# A nanobody at a cupin surface

Target, a cupin type-2 domain-containing protein from unclassified Candidatus Rokubacteria: MKWQVGQVLKSIEHRGGRVSLHFRHRDLEVMVVEVEGGSSLVDPSLWGRSSWHLVLQGQAAFHLGNTRWELLPEESVTVDSSTPYTIVNLSPERLRLLSIVRGGSPEVEGR

Starting nanobody: EVQLVESGGGVVQPGGSLRLSCVASRISFSLYVMAWYRQTPGNQRDWLATIPETGRGYYADSVKGRFTVSRDNAKNTVYLQMNSLRPEDTALYYCRDLVRQYWGQGTLVTVSS

Predicted starting complex, target first:
Amino acid sequence: MKWQVGQVLKSIEHRGGRVSLHFRHRDLEVMVVEVEGGSSLVDPSLWGRSSWHLVLQGQAAFHLGNTRWELLPEESVTVDSSTPYTIVNLSPERLRLLSIVRGGSPEVEGR
Amino acid sequence: EVQLVESGGGVVQPGGSLRLSCVASRISFSLYVMAWYRQTPGNQRDWLATIPETGRGYYADSVKGRFTVSRDNAKNTVYLQMNSLRPEDTALYYCRDLVRQYWGQGTLVTVSS
Repeated sequence: MKWQVGQVLKSIEHRGGRVSLHFRHRDLEVMVVEVEGGSSLVDPSLWGRSSWHLVLQGQAAFHLGNTRWELLPEESVTVDSSTPYTIVNLSPERLRLLSIVRGGSPEVEGR
Repeated sequence: EVQLVESGGGVVQPGGSLRLSCVASRISFSLYVMAWYRQTPGNQRDWLATIPETGRGYYADSVKGRFTVSRDNAKNTVYLQMNSLRPEDTALYYCRDLVRQYWGQGTLVTVSS
């Protein structure tokens, strides 16, 4: 089945960005994260879960406590920490990330 | 909680220059990725420029070439140098900590002949 850009299972709007869920199977979720130029995104639903983030467009900075990474297109980062983190768009164009997220037992999340 | 304090706003003639400053209220609060925005009445805040800890400035097209963002980490301060000012640059100017999502209270810039 083909999925066009903008066809998503769920979309959450944040000030300055959007998180769009494209695929879910058990504890695996595939998302597109978008951040407007000059803005940043905080999404607590990502914290405490294993994640991998690939820059599709724009330039990103990831800030986790005292750790920071700057990413160019085709660069990626893995986050395995429960530490709150912020995704910052360093570019004037819209930042787009392909994000793959795992974690949380269905039994724990169902509580 | 940390407050961000902007200063340096005022009244200036077209073609003039101003330098804005933004500092955190607590000395132990290191500035991370900082940005400048502006707002006119009835409109959303517009992004102007961003400066990460590395000091490399990023700019919106509307101000590129006229505005320069810079920082002095020893003074924990971020600056916005505004040159060749135009009447449409009249606005309330804000700094923001993009990592922690804090906003300053703003400083007014009026460009008027």

The site combines target strand residues, including His63, Arg68, Glu70, Thr86 and Val88, with loops carrying Gly37 to Val42 and Leu90 to Pro92. The nanobody meets it with its three binding loops, the CDRs, and with framework residues Tyr37 and Trp47.

All structures and outcomes here are computer predictions, untested by experiment. Each design is compared with the parent, the best design so far. Numbering is sequential along each chain, and residues belong to the nanobody unless assigned to the target.

## CDR3 and the base of CDR2

Q: What happens with valine in place of Thr50 and alanine in place of Leu98? In CDR2, Thr50 grazes target Gly38 and Leu90. In CDR3, Leu98 rests on target Ser39 and Val88, and its backbone hydrogen-bonds to target Ser40.

A: Computed binding goes down sharply, and no reliable pose emerges. Alanine probably leaves leucine's space unfilled, though either edit could contribute.

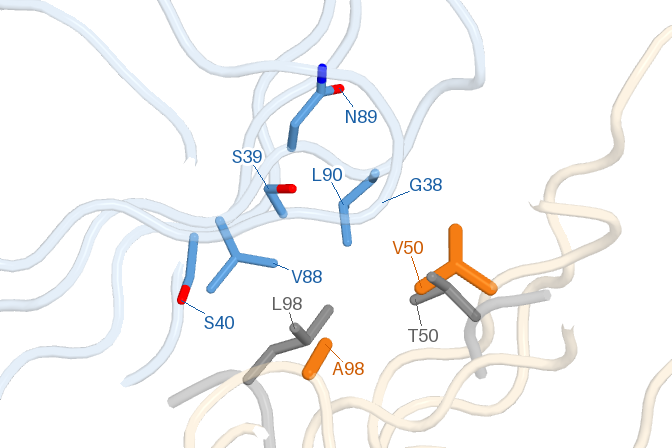
Alanine in place of Leu98 and valine in place of Thr50 near target Gly38, Ser39 and Val88, with old side chains gray, new ones orange and target residues blue. Only one of the repeated predictions is pictured each time, with dashes for its possible hydrogen bonds; the description keeps to bonds found in a majority of the models.

Q: What about serine in place of the lightly touching Thr50, with tyrosine in place of Val99? This CDR3 valine lies against target His63, its backbone hydrogen-bonded to target Thr86.

A: The design is predicted to bind far worse, and its placement is uncertain. A large ring may not fit where compact valine sits.

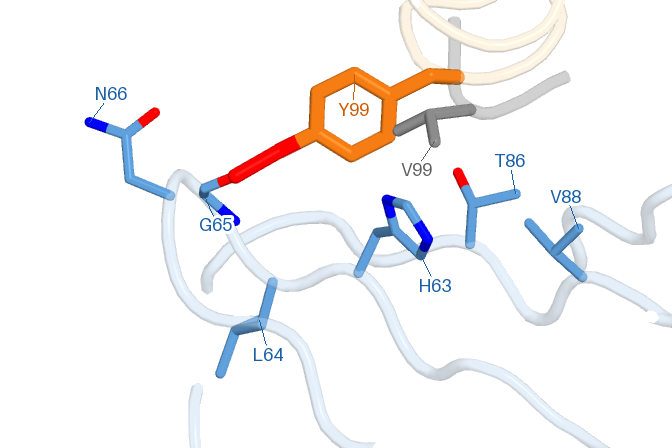
Tyrosine in place of Val99, near target His63 and Thr86.

Q: How does alanine in place of Thr50 fare with aspartate in place of Leu98, the side chain covering target Ser39 and Val88?

A: It underperforms badly in silico, without a dependable pose. Burying a charge against valine is likely costly, but Thr50 changes too. The starting nanobody remains the parent.

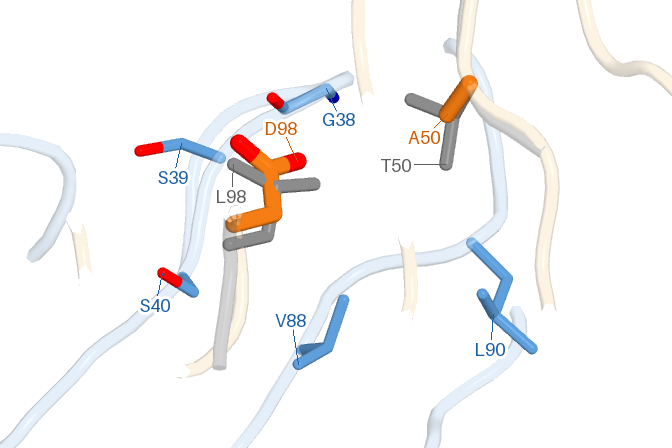
Aspartate in place of Leu98 and alanine in place of Thr50, overlaid on the parent's pose near target Ser39 and Val88.

## CDR2 and the flanking loops

Q: What follows from isoleucine in place of Leu31 and glutamate in place of Tyr58? Leu31 in CDR1 has no lasting target contact, while Tyr58 in CDR2 leans on target Leu90.

A: The modelled interface improves, and both edits carry forward. Ile31 makes no steady contact, and Glu58 lies on target Pro92. Val33 now meets target Leu90, Leu98 reaches target Gly38, and Gln101 adds a hydrogen bond to the backbone of target Ser40. Removing the ring may let the surfaces settle closer.

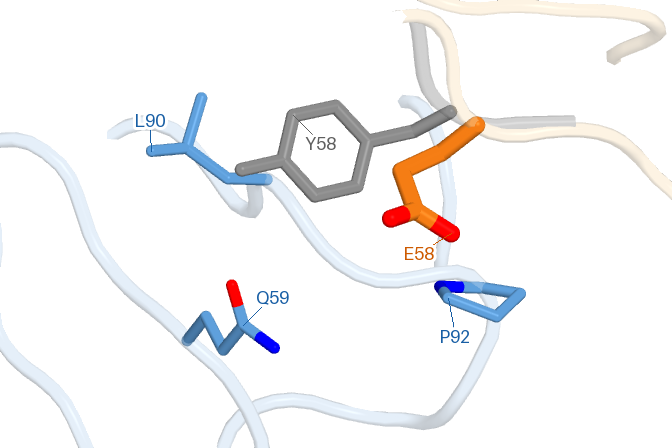
Glutamate in place of Tyr58, near target Leu90 and Pro92.

Q: Suppose CDR3 takes glutamate in place of Arg96 and phenylalanine in place of Gln101? Arg96 brushes target Ser39, while Gln101 hydrogen-bonds to target Ser40 and touches target Val42.

A: Computed binding drops steeply, leaving no trustworthy pose. Phenylalanine cannot reproduce the amide's hydrogen bonds, and the charge reversal may add to the loss.

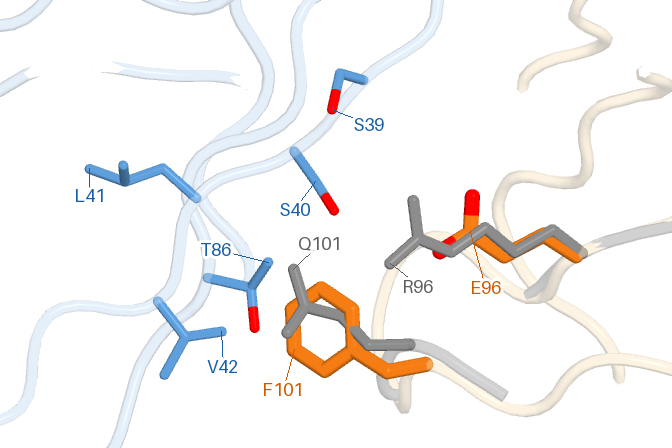
Phenylalanine in place of Gln101 and glutamate in place of Arg96, overlaid on the parent's pose near target Ser39, Ser40 and Val42.

Q: What comes of histidine in place of Pro52 and threonine in place of Arg100? Pro52 in CDR2 skims target Arg68 and Leu90, and Arg100 in CDR3 holds no steady contact.

A: This design is predicted to bind far better and becomes the parent. His52 sits against target Glu70 and hydrogen-bonds to it, which proline cannot do. Tyr32 also bonds to that glutamate and settles on target Ala61 and Arg68, while Glu53 stops packing against the arginine. Giving the carboxylate two partners plausibly explains the gain, although Thr100, with no steady contact, could help indirectly.

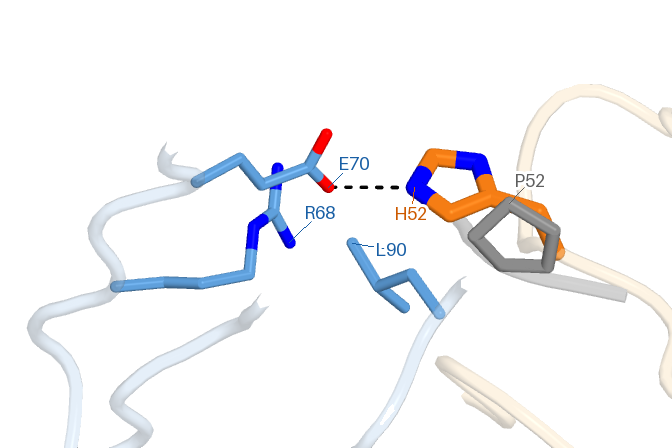
Histidine in place of Pro52, near target Arg68, Glu70 and Leu90.

Q: How does CDR2 respond to serine in place of Thr54, which has no regular target contact, and valine in place of Glu58, which lies on target Pro92?

A: Computed binding goes up, so both edits join the parent. Ser54 makes no regular contact either, Val58 keeps the proline contact, and Tyr37 gains a hydrogen bond to target Ser39. A small nonpolar side chain probably suits proline's ring better than a charged one.

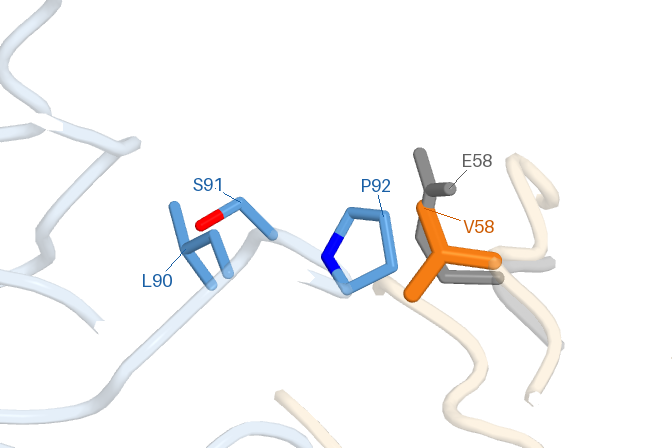
Valine in place of Glu58, near target Leu90, Ser91 and Pro92.

## Around target Arg68 and Glu70

Q: What happens with lysine in place of Tyr32 and alanine in place of His52? Both old residues hydrogen-bond to target Glu70. Tyr32 in CDR1 also covers target Ala61, His63 and Arg68, and His52 touches target Leu90.

A: The modelled interface deteriorates greatly. The nanobody shifts, leaving Lys32 grazing target Gly37 and Gly38 and Ala52 on target Val42. Tyr37 loses its bond to target Ser39. Removing both rings that hold the glutamate probably releases the pose.

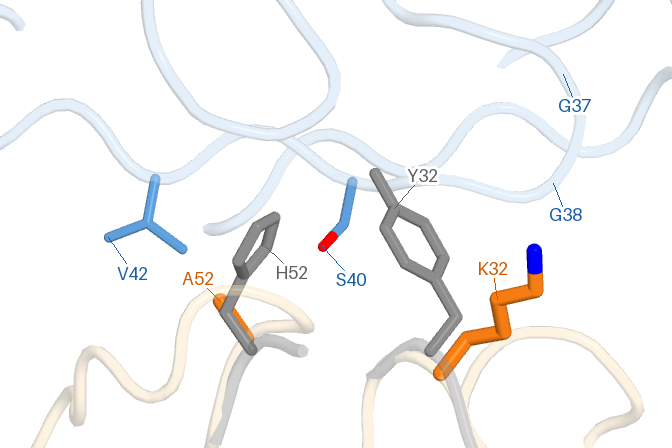
Lysine in place of Tyr32 and alanine in place of His52, with the parent overlaid, near target Gly37, Gly38 and Val42.

Q: What of isoleucine in place of Glu53 and tyrosine in place of Val58, the contact with target Pro92? Glu53 in CDR2 now forms a salt bridge with target Arg68 but lies near the like-charged target Glu70.

A: The design falls far below the parent in silico. Ile53 finds no steady partner, and Tyr58 returns to target Leu90. Val33 loses that leucine, and Tyr32 loses target Ala61. Both the missing salt bridge and crowding by the ring may matter.

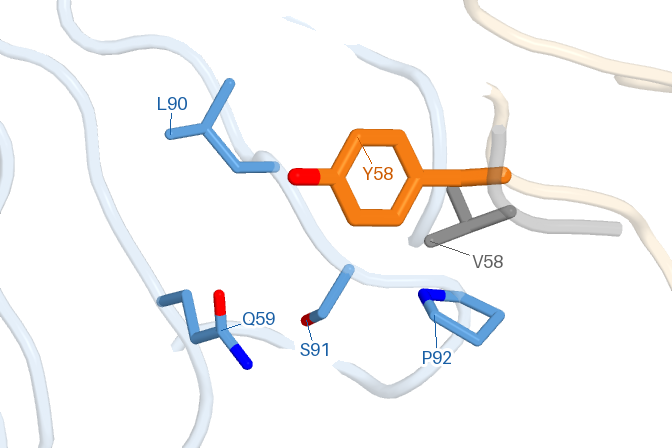
Tyrosine in place of Val58, near target Leu90 and Pro92.

Q: How does arginine in place of Tyr32, the ring bonded to target Glu70, fare alongside tyrosine in place of Arg56, a CDR2 residue hydrogen-bonded to target Gln59?

A: It is predicted to bind much worse and has no convincing pose. Arginine could in principle pair with the glutamate, but it may repel target Arg68 and lacks the ring's shape. The edit at 56 could also hurt.

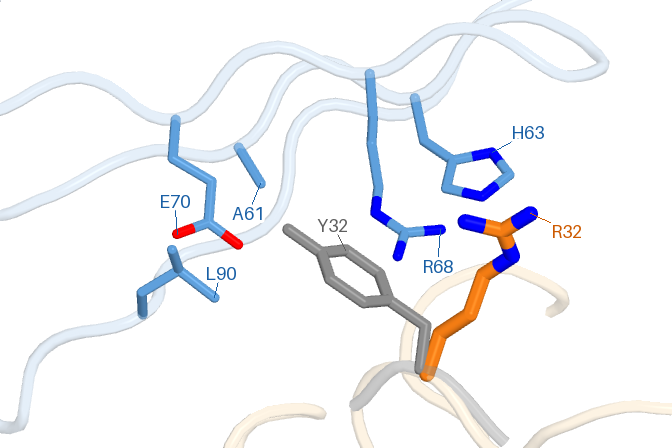
Arginine in place of Tyr32, overlaid on the parent's pose near target His63, Arg68 and Glu70.

## CDR1, CDR3 and their neighbours

Q: What results from threonine in place of Ala35 and leucine in place of Val99? Ala35 in CDR1 just reaches target Gly38, and Val99 rests on target His63 with its backbone bonded to target Thr86.

A: Computed binding goes down a long way. Thr35 presses on target Gly38, and Leu99 keeps the histidine contact but not the backbone bond. Tyr32 loses target His63, and Val33 loses target Leu90. The extra bulk may wedge the surfaces apart.

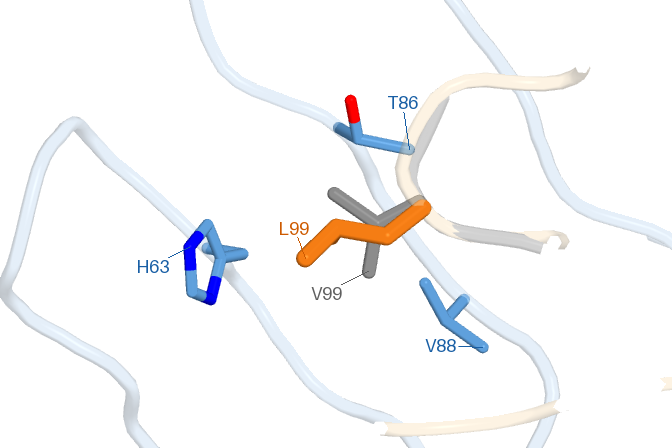
Leucine in place of Val99, near target His63, Thr86 and Val88.

Q: And serine in place of Leu98 with alanine in place of Val99? Together the old side chains cover target Gly38, Ser39, His63 and Val88.

A: The modelled interface deteriorates severely, with no reliable arrangement. Their backbone hydrogen bonds remain chemically possible, which suggests that side-chain packing is needed to hold CDR3 in position.

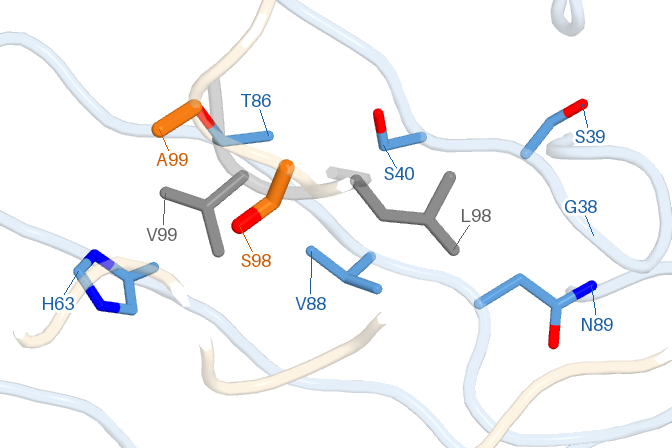
Serine in place of Leu98 and alanine in place of Val99, overlaid on the parent's pose near target Ser39, His63 and Val88.

Q: What does histidine in place of Tyr32 do, paired with arginine in place of Tyr59? Tyr32 spans target Ala61, His63, Arg68 and Glu70, while Tyr59 in CDR2 only skims target Pro92.

A: The design underperforms by a wide margin in silico. Arg59 still skims the proline, but His32 has no lasting contact, and Tyr37's bond to target Ser39 disappears. Histidine may be too short to do tyrosine's job.

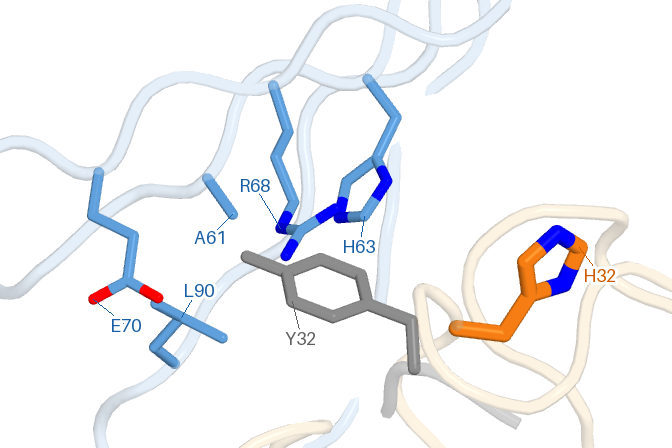
Histidine in place of Tyr32, near target Ala61, His63, Arg68 and Glu70.

Q: What about tryptophan in place of Glu53, the partner of target Arg68, and threonine in place of Val99, which lies on target His63?

A: Computed binding goes down heavily, and the pose is unresolved. Tryptophan gives up the salt bridge, while threonine keeps valine's shape but adds polarity. Either could be responsible.

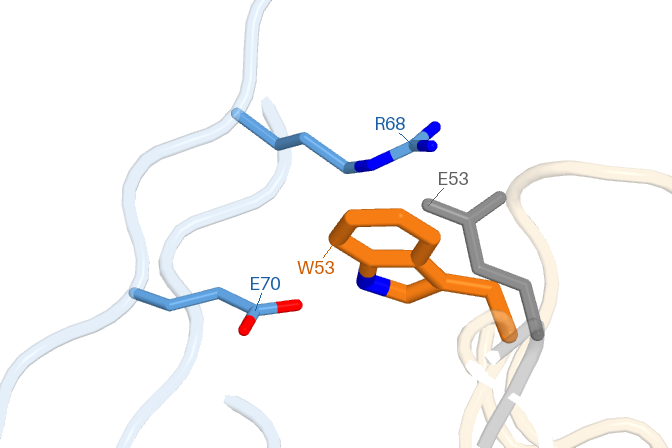
Tryptophan in place of Glu53, overlaid on the parent's pose near target Arg68 and Glu70.

Q: How does histidine in place of Tyr32, a partner of target Glu70, fare with methionine in place of Val33, the CDR1 residue on target Val88 and Leu90?

A: The pair is predicted to bind far worse. Met33 keeps valine's contacts and adds target Ala61, Glu53 packs against target Arg68, and Val58 reaches target Ser91. Yet His32 again has no steady contact, and Tyr37 loses its bond to target Ser39. The added packing apparently cannot replace the tyrosine.

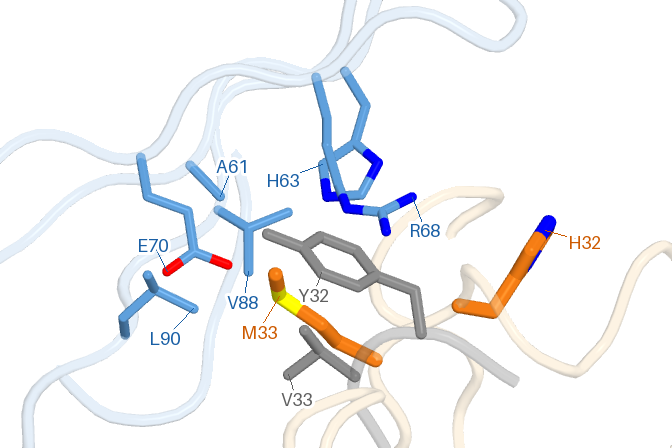
Methionine in place of Val33 and histidine in place of Tyr32, near target Ala61, Glu70, Val88 and Leu90.

Q: What follows from aspartate in place of Tyr32, which lies against target Arg68, and leucine in place of Val33, which touches target Val88 and Leu90?

A: The modelled interface deteriorates markedly. Asp32 forms a salt bridge with the arginine, Leu33 keeps valine's contacts, and Val58 gains target Ser91. However, the ring's packing and its bond to target Glu70 are gone, as is Tyr37's bond to target Ser39. One ion pair seems a poor trade.

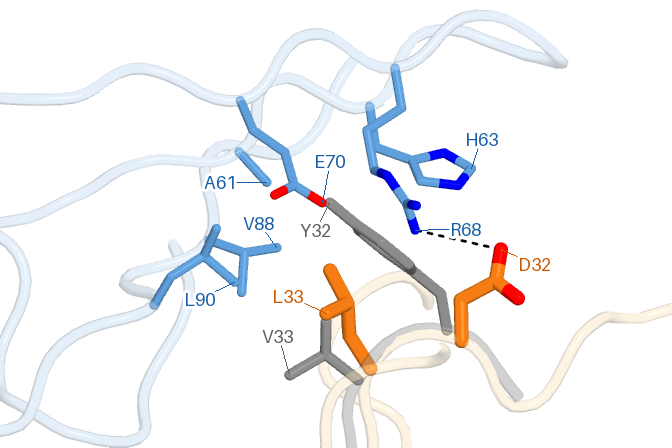
Aspartate in place of Tyr32 and leucine in place of Val33, near target Arg68, Glu70, Val88 and Leu90.

Q: What happens with glutamine in place of Glu53 and threonine in place of Gln101? The old residues pair with target Arg68 and Ser40, respectively.

A: The design is predicted to bind much worse, with no credible pose. Glutamine lacks the charge for a salt bridge, and threonine may not reach the serine, but their effects cannot be separated.

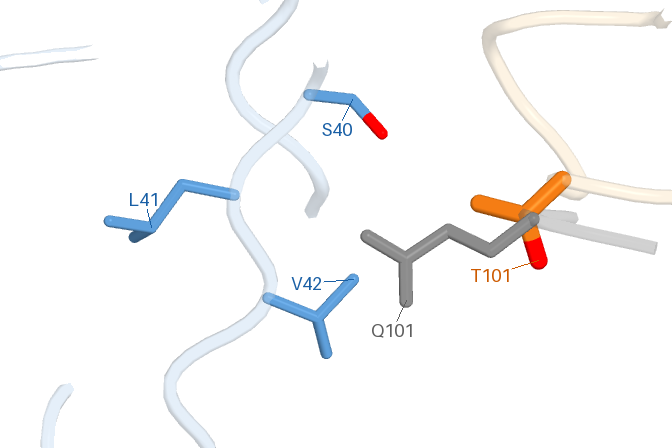
Threonine in place of Gln101, near target Ser40, Leu41 and Val42.

## The interface as a whole

The best design carries Ile31, His52, Ser54, Val58 and Thr100. It is predicted to bind far better than the starting nanobody, with a confidently modelled interface.

Its sequence: EVQLVESGGGVVQPGGSLRLSCVASRISFSIYVMAWYRQTPGNQRDWLATIHESGRGVYADSVKGRFTVSRDNAKNTVYLQMNSLRPEDTALYYCRDLVTQYWGQGTLVTVSS

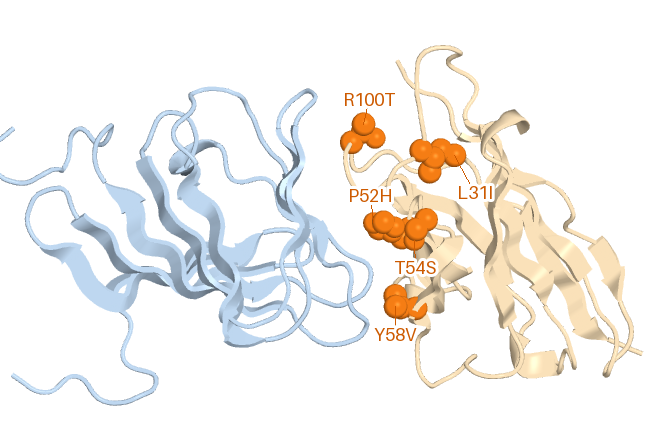
The final complex, with the target pale blue, the nanobody pale orange and side chains that differ from the start as orange spheres.

Because edits come in pairs, single-position preferences are inferences. The predictions favor two hydrogen-bonding rings, Tyr32 and His52, at target Glu70, with an acidic Glu53 facing target Arg68. They favor fitted nonpolar side chains nearby: Val33 and Leu98 on target Val88, Val99 on target His63, and Val58 on target Pro92. Gln101 supplies a long polar side chain for target Ser40, while Tyr37, Trp47 and Arg56 complete the contact.

The predictions argue against charged or shorter substitutes for Tyr32, small or polar residues at 98, changing Val99's size or polarity, tyrosine at 58, and giving up Glu53's charge or Gln101's amide.